Student: The target is a PRC-barrel domain-containing protein from Phyllobacteriaceae: MKSMSLVLAAAALASLSNVASAQTSTWVEVDDKTMVAPFNVDADRLEDMDVHNAAGQKIGEIEDVIGTDRAAATALVVDFDDQAGFGDRDDIIVPIERFSLDGVKLVLKDDAATVAAYEVYKD

The starting nanobody, numbered sequentially, is: QVQLQESGGGLVQAGGSLRLSCAASGSISNIFIMGWYRQAPGKEREFVATITDDGIPNYADSVKGRFTISRDNAKNTVYLQMNSLKPEDTAVYYCAVLARDEGPGYYYRTYWGQGTQVTVSS

The two are predicted to dock like this:
């Protein structure tokens, strides 16, 4: 007689999924002076950096530093160069953990196939 | 435009020391990171050391404890003190900077020097 409780649990999980979806559609630009901990730089410096692939070739630049609030960066908006092999891709939201600051270069770990699945930043 | 001028390379015995210098010049708004890379024959260019404009250094594991990076922000110059040199340190050493110039675009870009040869004989 307890098979009906599985149906209620499934409904509750669906409700939690909706909250997560709403959060990903509401992006804000972080404040210019917000420190971006993985790189130990403020957002203003990061916003104008060239982006490189693992081979050290320039593939684009950072357009914005964004998050779910103005005080915490969680993603970077990348404008990929047309000739970089990422297709006709404008202003893509890339999770911040996919980058590293390798010496004098900001490097994106993901390839074009992985980036194709990322959300476009609209604004 | 940013130009980089390296100096201080040469031939040295194993166990010896060299000090590299690199001066940045041109239309420079800000130099965030200065550093050194090296390339041995038949190998890819590899990271050696960097230093930020507020003085935070970072080193490749292979050089920690032997090399010391420093910079003089007033002179836009970075230094690499290389001690206890080994034959495997033989390479062309490249100065590199992450800098914002005063030109159109106004982006941080990576600039490279021409390189200076370091040869460590056994």
């Amino acid at each position: 007689m307890k098979s009906m409780s599985l149906v209620l649990a499934a409904a509750a999980l669906a409700s939690l999924s909706n909250v997560a979806s709403a959060q990903t559609s509401t992006w804000v630009e972080v404040d210019d002076k917000t420190m971006v901990a993985p790189f130990n730089v403020d957002a203003d410096r990061l916003e104008d950096m060239d982006v490189h692939n693992a081979a050290g070739q320039k593939i684009g630049e950072i357009e914005d530093v964004i998050g779910t609030d103005r005080a915490a960066a969680t993603a970077l908006v990348v404008d990929f160069d047309d000739q970089a092999g990422f297709g006709d891709r404008d202003d893509i939201i890339v999770p911040i953990e996919r980058f590293s600051l390798d010496g004098v270069k900001l490097v994106l770990k993901d390839d074009a196939a992985t980036v194709a699945a990322y959300e476009v930043y609209k604004d | 435009q940013v130009q980089l001028q390296e100096s201080g390379g040469g031939l040295v015995q194993a166990g010896g020391s060299l000090r590299l210098s690199c001066a940045a010049s041109g239309s420079i708004s800000n130099i965030f990171i200065m550093g050194w890379y090296r390339q041995a024959p038949g190998k890819e260019r590899e990271f050696v050391a960097t230093i930020t404009d507020d003085g935070i250094p970072n080193y490749a594991d292979s050089v920690k404890g032997r090399f010391t990076i420093s910079r003089d922000n007033a002179k836009n110059t970075v230094y690499l003190q290389m001690n206890s040199l080994k034959p495997e340190d033989t390479a062309v050493y490249y100065c590199a900077v992450l800098a914002r110039d005063e030109g159109p675009g106004y982006y941080y870009r990576t600039y490279w020097g021409q390189g200076t040869q370091v040869t460590v004989s056994s």

Tutor: All structures and binding effects discussed here are computed rather than measured.

Student: What does Leu98→Tyr do in the nanobody's CDR3?

Tutor: It ranks lower than the starting design, which remains the parent. Leu98 rests against the target's Met49 and Val104, whereas the variant has no reliable pose. A rigid, polar-tipped ring may fit that hydrophobic spot poorly.

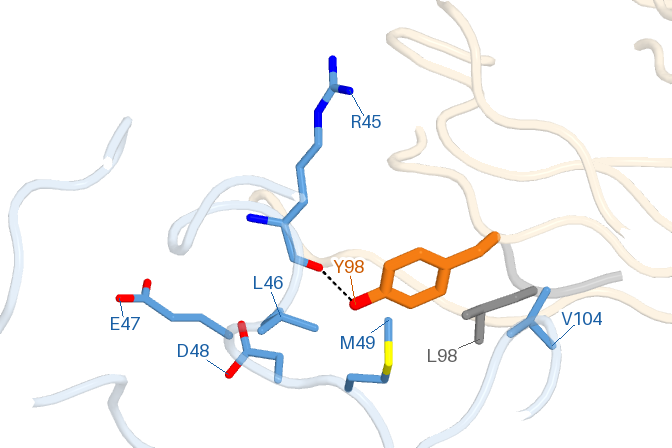
Leu98→Tyr near target Met49 and Val104, with the old side chain gray, the new one orange and target residues blue. Each close-up shows one of several predicted models, with close polar atoms joined by dashes; a bond that most other predictions lack is treated as absent in the text.

Student: And Asp53→Tyr/Leu98→Val?

Tutor: This underperforms in silico, with no dependable pose. In CDR2, tyrosine cannot replace Asp53's salt bridge to target Arg45, while valine shortens the side chain at 98. Either could be responsible.

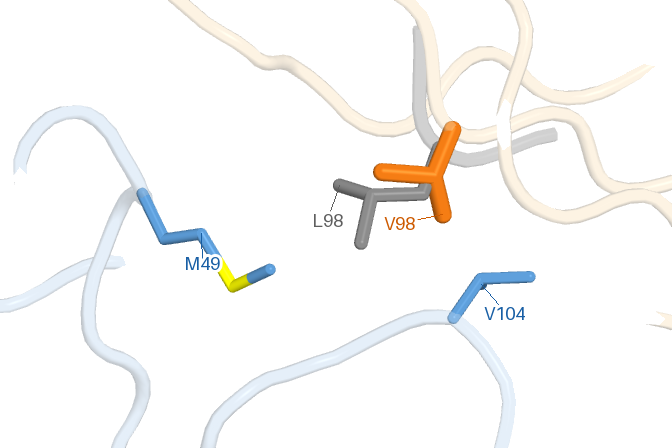
Leu98→Val, overlaid on the parent's pose, near target Met49 and Val104.

Student: What about Ile56→Asn/Tyr107→Arg?

Tutor: The pair is predicted to be helpful and becomes the parent. CDR2 position 56 only grazes target Asn40 either way. In CDR3, Arg107 keeps tyrosine's packing against target Asp48 and Glu61, adding salt bridges to Asp50 and Glu61 and a hydrogen bond to Met49's backbone. A positive charge plausibly suits this acidic patch, though the mutations come together.

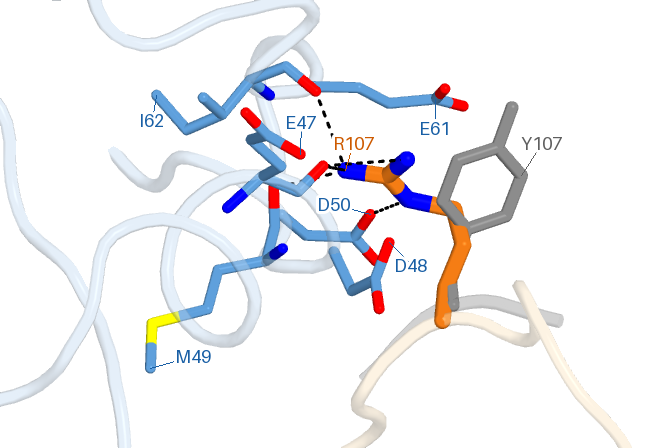
Tyr107→Arg among target Asp48, Met49, Asp50 and Glu61.

Student: How does Tyr108→Gln/Thr110→Phe fare?

Tutor: It ranks far lower and cannot be placed confidently. In the parent's CDR3, Tyr108 lies against target Arg45, Asp48 and Met49, hydrogen-bonds to Arg45 and pairs its backbone with Asp48's. Thr110 touches target Val104 and bonds to its backbone. Losing one ring or adding the other could spoil the fit.

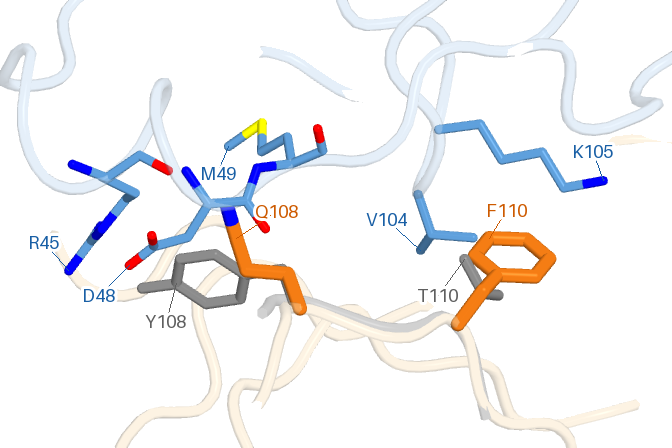
Tyr108→Gln/Thr110→Phe, overlaid on the parent's pose, near target Arg45, Asp48 and Val104.

Student: And Ile33→Val/Asn56→Asp?

Tutor: These are predicted to be harmless, but bring no gain, so the parent stays. In CDR1, the shorter Val33 keeps target Val104 but loses Leu101. Asp56 has no lasting contact, and framework Phe47 leaves target Gly103. Those lost contacts seem dispensable here.

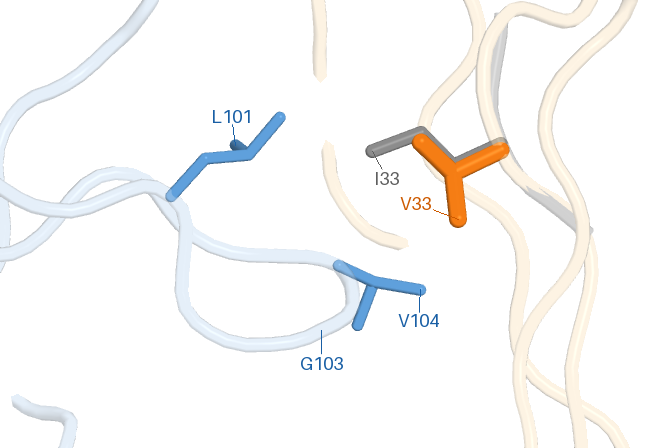
Ile33→Val beside target Leu101, Gly103 and Val104.

Student: What happens with Arg100→Lys?

Tutor: It outperforms the parent in silico and is carried forward. This CDR3 arginine forms salt bridges with target Asp44 and Asp48; lysine keeps only the Asp48 bridge and its packing there. The contacts don't explain the gain.

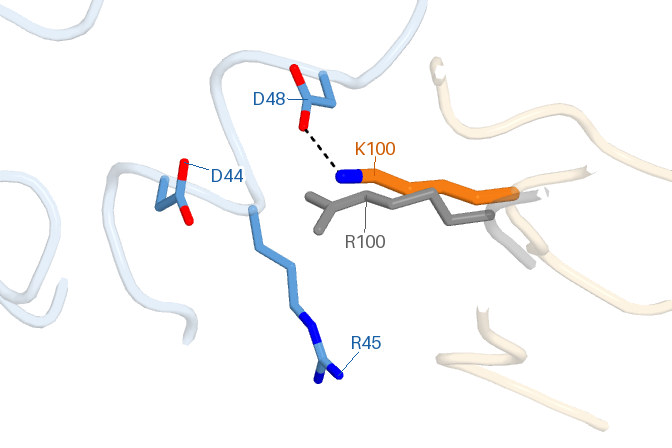
Arg100→Lys near target Asp44 and Asp48.

Student: What about Asn30→Asp/Tyr108→Ser?

Tutor: That is predicted to be harmful. Asp30 in CDR1 turns a glancing contact with target Arg45 into a salt bridge. Ser108 bonds to Arg45's backbone and touches Met49, but loses the packing on Arg45 and Asp48 and the backbone pairing. The binder's Lys100 also lets go of Asp48. The new bridge apparently cannot compensate.

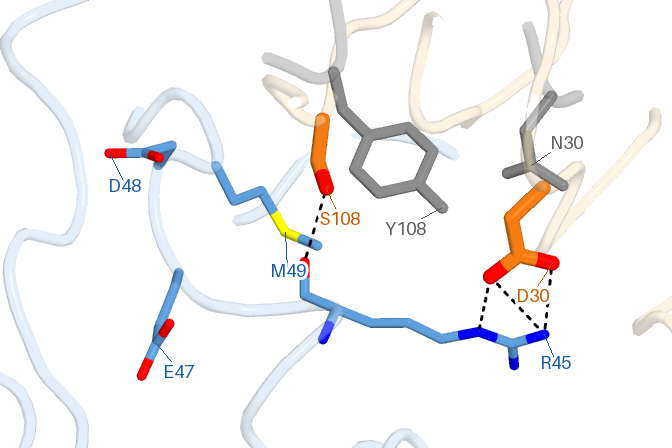
Tyr108→Ser/Asn30→Asp near target Arg45, Asp48 and Met49.

Student: And Asn30→Asp/Tyr108→Asn?

Tutor: It also ranks lower. Asp30 again bridges to target Arg45. Asn108 bonds to the backbone of target Arg45 and Glu47, but no longer packs against Arg45, and its backbone pairing shifts from Asp48 to Asp50. Lys100 again loses Asp48. Small polar residues may hold the loop differently, though Asp30 could share the blame.

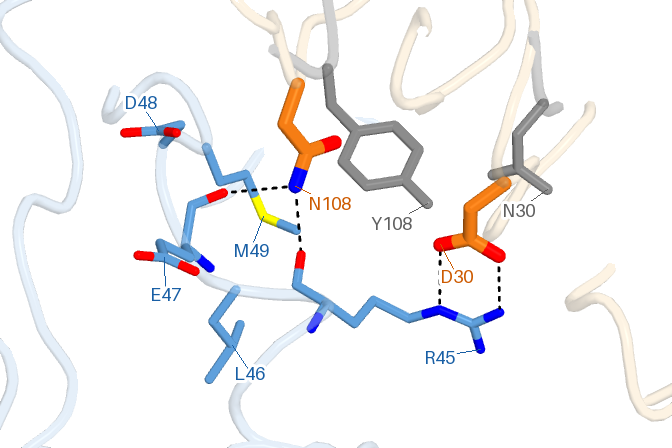
Tyr108→Asn/Asn30→Asp beside target Arg45, Glu47 and Asp48.

Student: How about Tyr106→Trp/Arg107→Lys?

Tutor: The variant underperforms badly in silico. CDR3 position 106 only brushes target Asp48 with either ring. Lys107 keeps Asp48 packing and a bond to target Ile62's backbone, but loses the Asp50 and Glu61 bridges and the bonds to the Glu47 and Met49 backbone. Arginine's broad guanidinium group probably reaches partners that a single amine cannot.

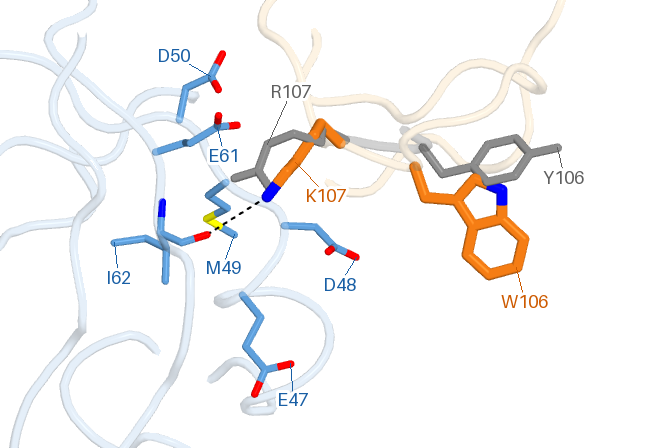
Arg107→Lys/Tyr106→Trp near target Asp48, Asp50, Glu61 and Ile62.

Student: What does Asn56→Ser/Leu98→Ile do?

Tutor: It ranks far lower, without a trustworthy pose. Asn56 hardly meets the target, so suspicion falls on 98. Isoleucine matches leucine's size but branches nearer the backbone, suggesting that shape matters against target Met49 and Val104.

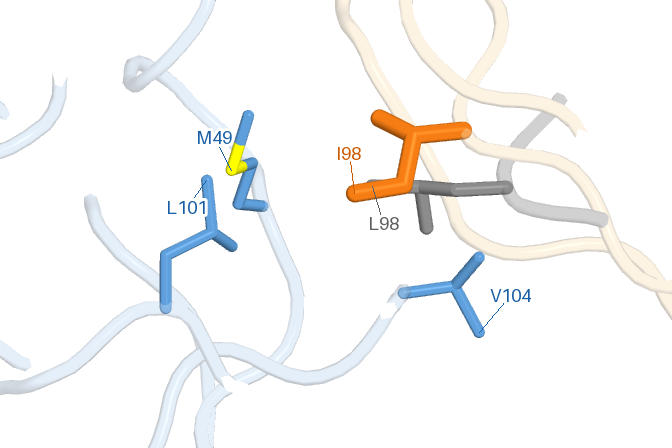
Leu98→Ile near target Met49, Leu101 and Val104.

Student: And Ile33→Val/Lys100→Ile?

Tutor: The prediction is that they are harmful. Val33 again loses target Leu101, uncharged Ile100 gives up Asp48 entirely, and the binder's Leu98 leaves Met49. Since Val33 is tolerated in the earlier variant, position 100 is the likelier cause.

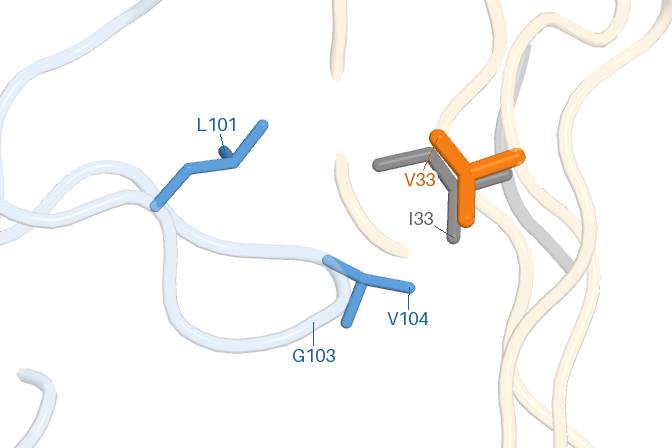
Ile33→Val near target Leu101 and Val104.

Student: What about Asn30→Arg/Leu98→Arg?

Tutor: This ranks far below the parent, and no convincing pose emerges. Arg30 could repel target Arg45, while Arg98 would bring a charge to hydrophobic Met49 and Val104.

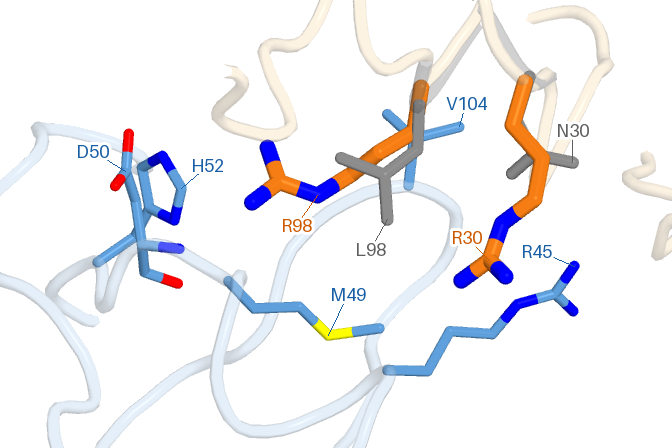
Leu98→Arg/Asn30→Arg, overlaid on the parent's pose, near target Arg45, Met49 and Val104.

Student: How does Ala96→Ile/Tyr108→Val fare?

Tutor: It is predicted to be very harmful, leaving the pose uncertain. Ala96 in CDR3 already touches target Val104, so isoleucine may crowd it, and valine may be too short to replace the ring against Arg45.

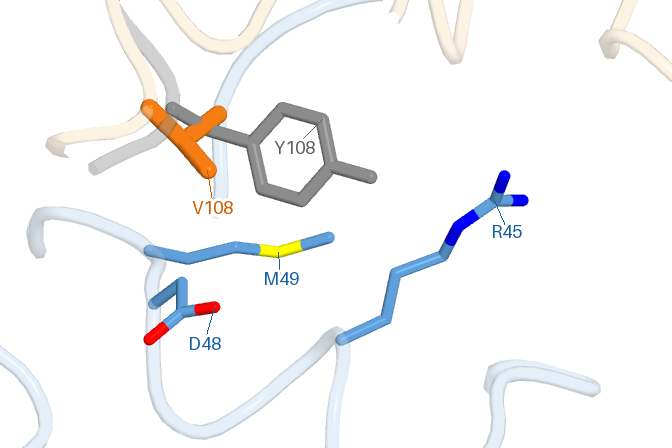
Tyr108→Val, overlaid on the parent's pose, beside target Arg45, Asp48 and Met49.

Student: And Tyr108→Phe/Thr110→Ile?

Tutor: This ranks higher and becomes the parent. Phe108 keeps the packing on target Arg45 and Asp48 and the backbone pairing, while the binder's Asn30 now hydrogen-bonds to Arg45 instead. Ile110 gives up threonine's bond but lies against target Val104 and Lys105. Binder residues 32, 98 and 108 all leave Met49. Better nonpolar packing may explain the gain, but neither mutation is isolated.

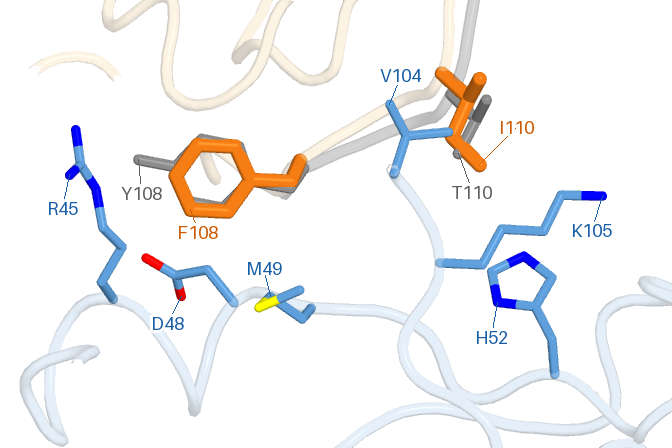
Tyr108→Phe/Thr110→Ile near target Arg45, Asp48, Val104 and Lys105.

Student: What about Phe32→Leu/Lys100→Tyr?

Tutor: It underperforms in silico. Leu32 in CDR1 still meets target Val41 and Arg45. Tyr100 touches Asp48 without the salt bridge, and Arg107 loses its bonds to the target's Glu47 and Ile62 backbone. Either the smaller side chain or the lost charge could contribute.

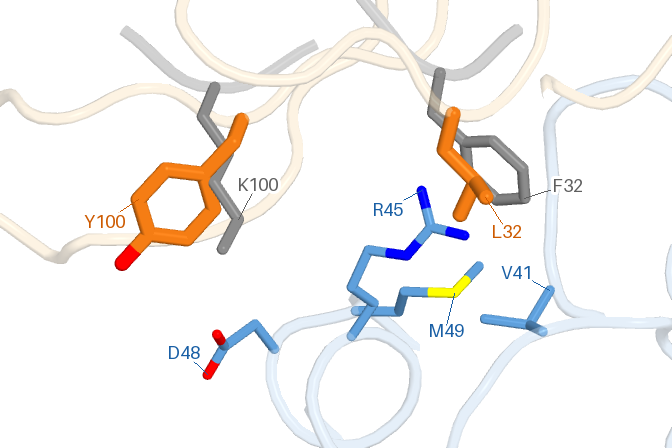
Phe32→Leu/Lys100→Tyr near target Val41, Arg45 and Asp48.

Student: And Arg107→Tyr alone?

Tutor: The reversal ranks far lower. Tyrosine merely skims target Asp48, losing the Asp50 and Glu61 bridges and all of arginine's bonds to the target backbone. This isolates Arg107 as a major contributor to predicted binding.

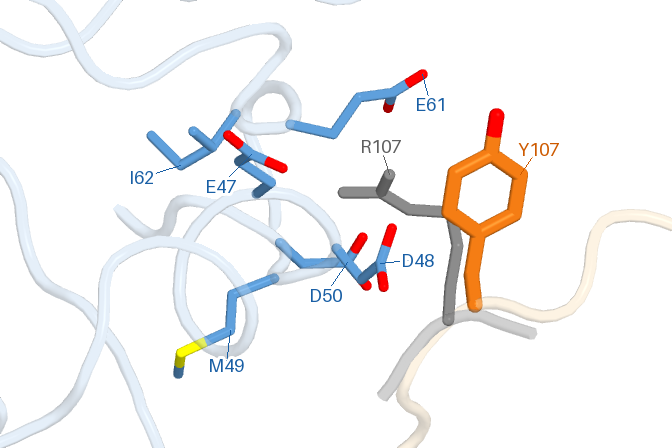
Arg107→Tyr among target Asp48, Asp50, Glu61 and Ile62.

Student: What does Lys100→Tyr/Phe108→Leu do?

Tutor: It ranks about level, so the parent stays. Tyr100 now hydrogen-bonds to target Asp48, Leu108 preserves phenylalanine's contacts, and the binder's Arg109 gains a salt bridge to target Asp50. These may offset the lost lysine bridge.

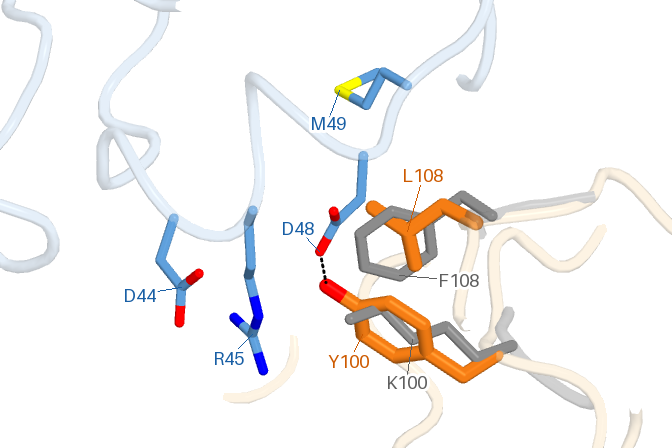
Phe108→Leu/Lys100→Tyr beside target Arg45 and Asp48.

Student: And Phe32→Leu/Phe108→Leu?

Tutor: Together they are predicted to be very harmful. Leu32 loses target Val41, and Leu108 trades Arg45 for Met49 while keeping Asp48. Leu108 is tolerated alongside Phe32 and Tyr100, so Phe32 may matter most, or Arg45 may need at least one neighbouring ring.

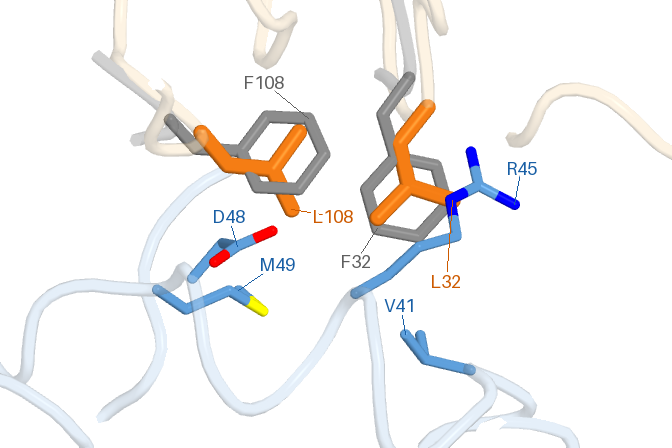
Phe108→Leu/Phe32→Leu near target Val41, Arg45, Asp48 and Met49.

Student: Which design is best overall?

Tutor: The one carrying Ile56→Asn/Arg100→Lys/Tyr107→Arg/Tyr108→Phe/Thr110→Ile, which ranks far above the start and has a confidently predicted interface: QVQLQESGGGLVQAGGSLRLSCAASGSISNIFIMGWYRQAPGKEREFVATITDDGNPNYADSVKGRFTISRDNAKNTVYLQMNSLKPEDTAVYYCAVLAKDEGPGYRFRIYWGQGTQVTVSS

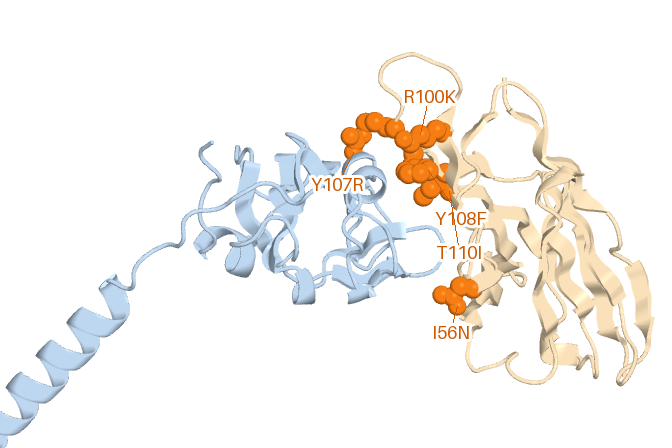
The final complex, with the target pale blue, the binder pale orange and side chains that differ from the start as orange spheres.

Student: What does this target want from a binder?

Tutor: The predictions favor arginine at binder position 107, reaching the acidic Asp50 and Glu61 on the target's strands and the backbone nearby. At the target's helical Arg45 and Asp48, they favor phenylalanine at 32, a sizeable hydrophobic residue such as phenylalanine at 108, and lysine at 100, with Asp53 retained opposite Arg45.

Around the target's Val104 loop, they favor nonpolar side chains: leucine at 98, alanine at 96, isoleucine at 110, and isoleucine or valine at 33. Framework Tyr37, bonded to that loop's backbone, is never varied.

They argue against replacing Leu98 or Arg107, putting small or polar aliphatic residues at 108, or removing both rings beside Arg45. Much of this comes from paired mutations, so the cases for Arg107, Leu98 and Lys100 are the most direct.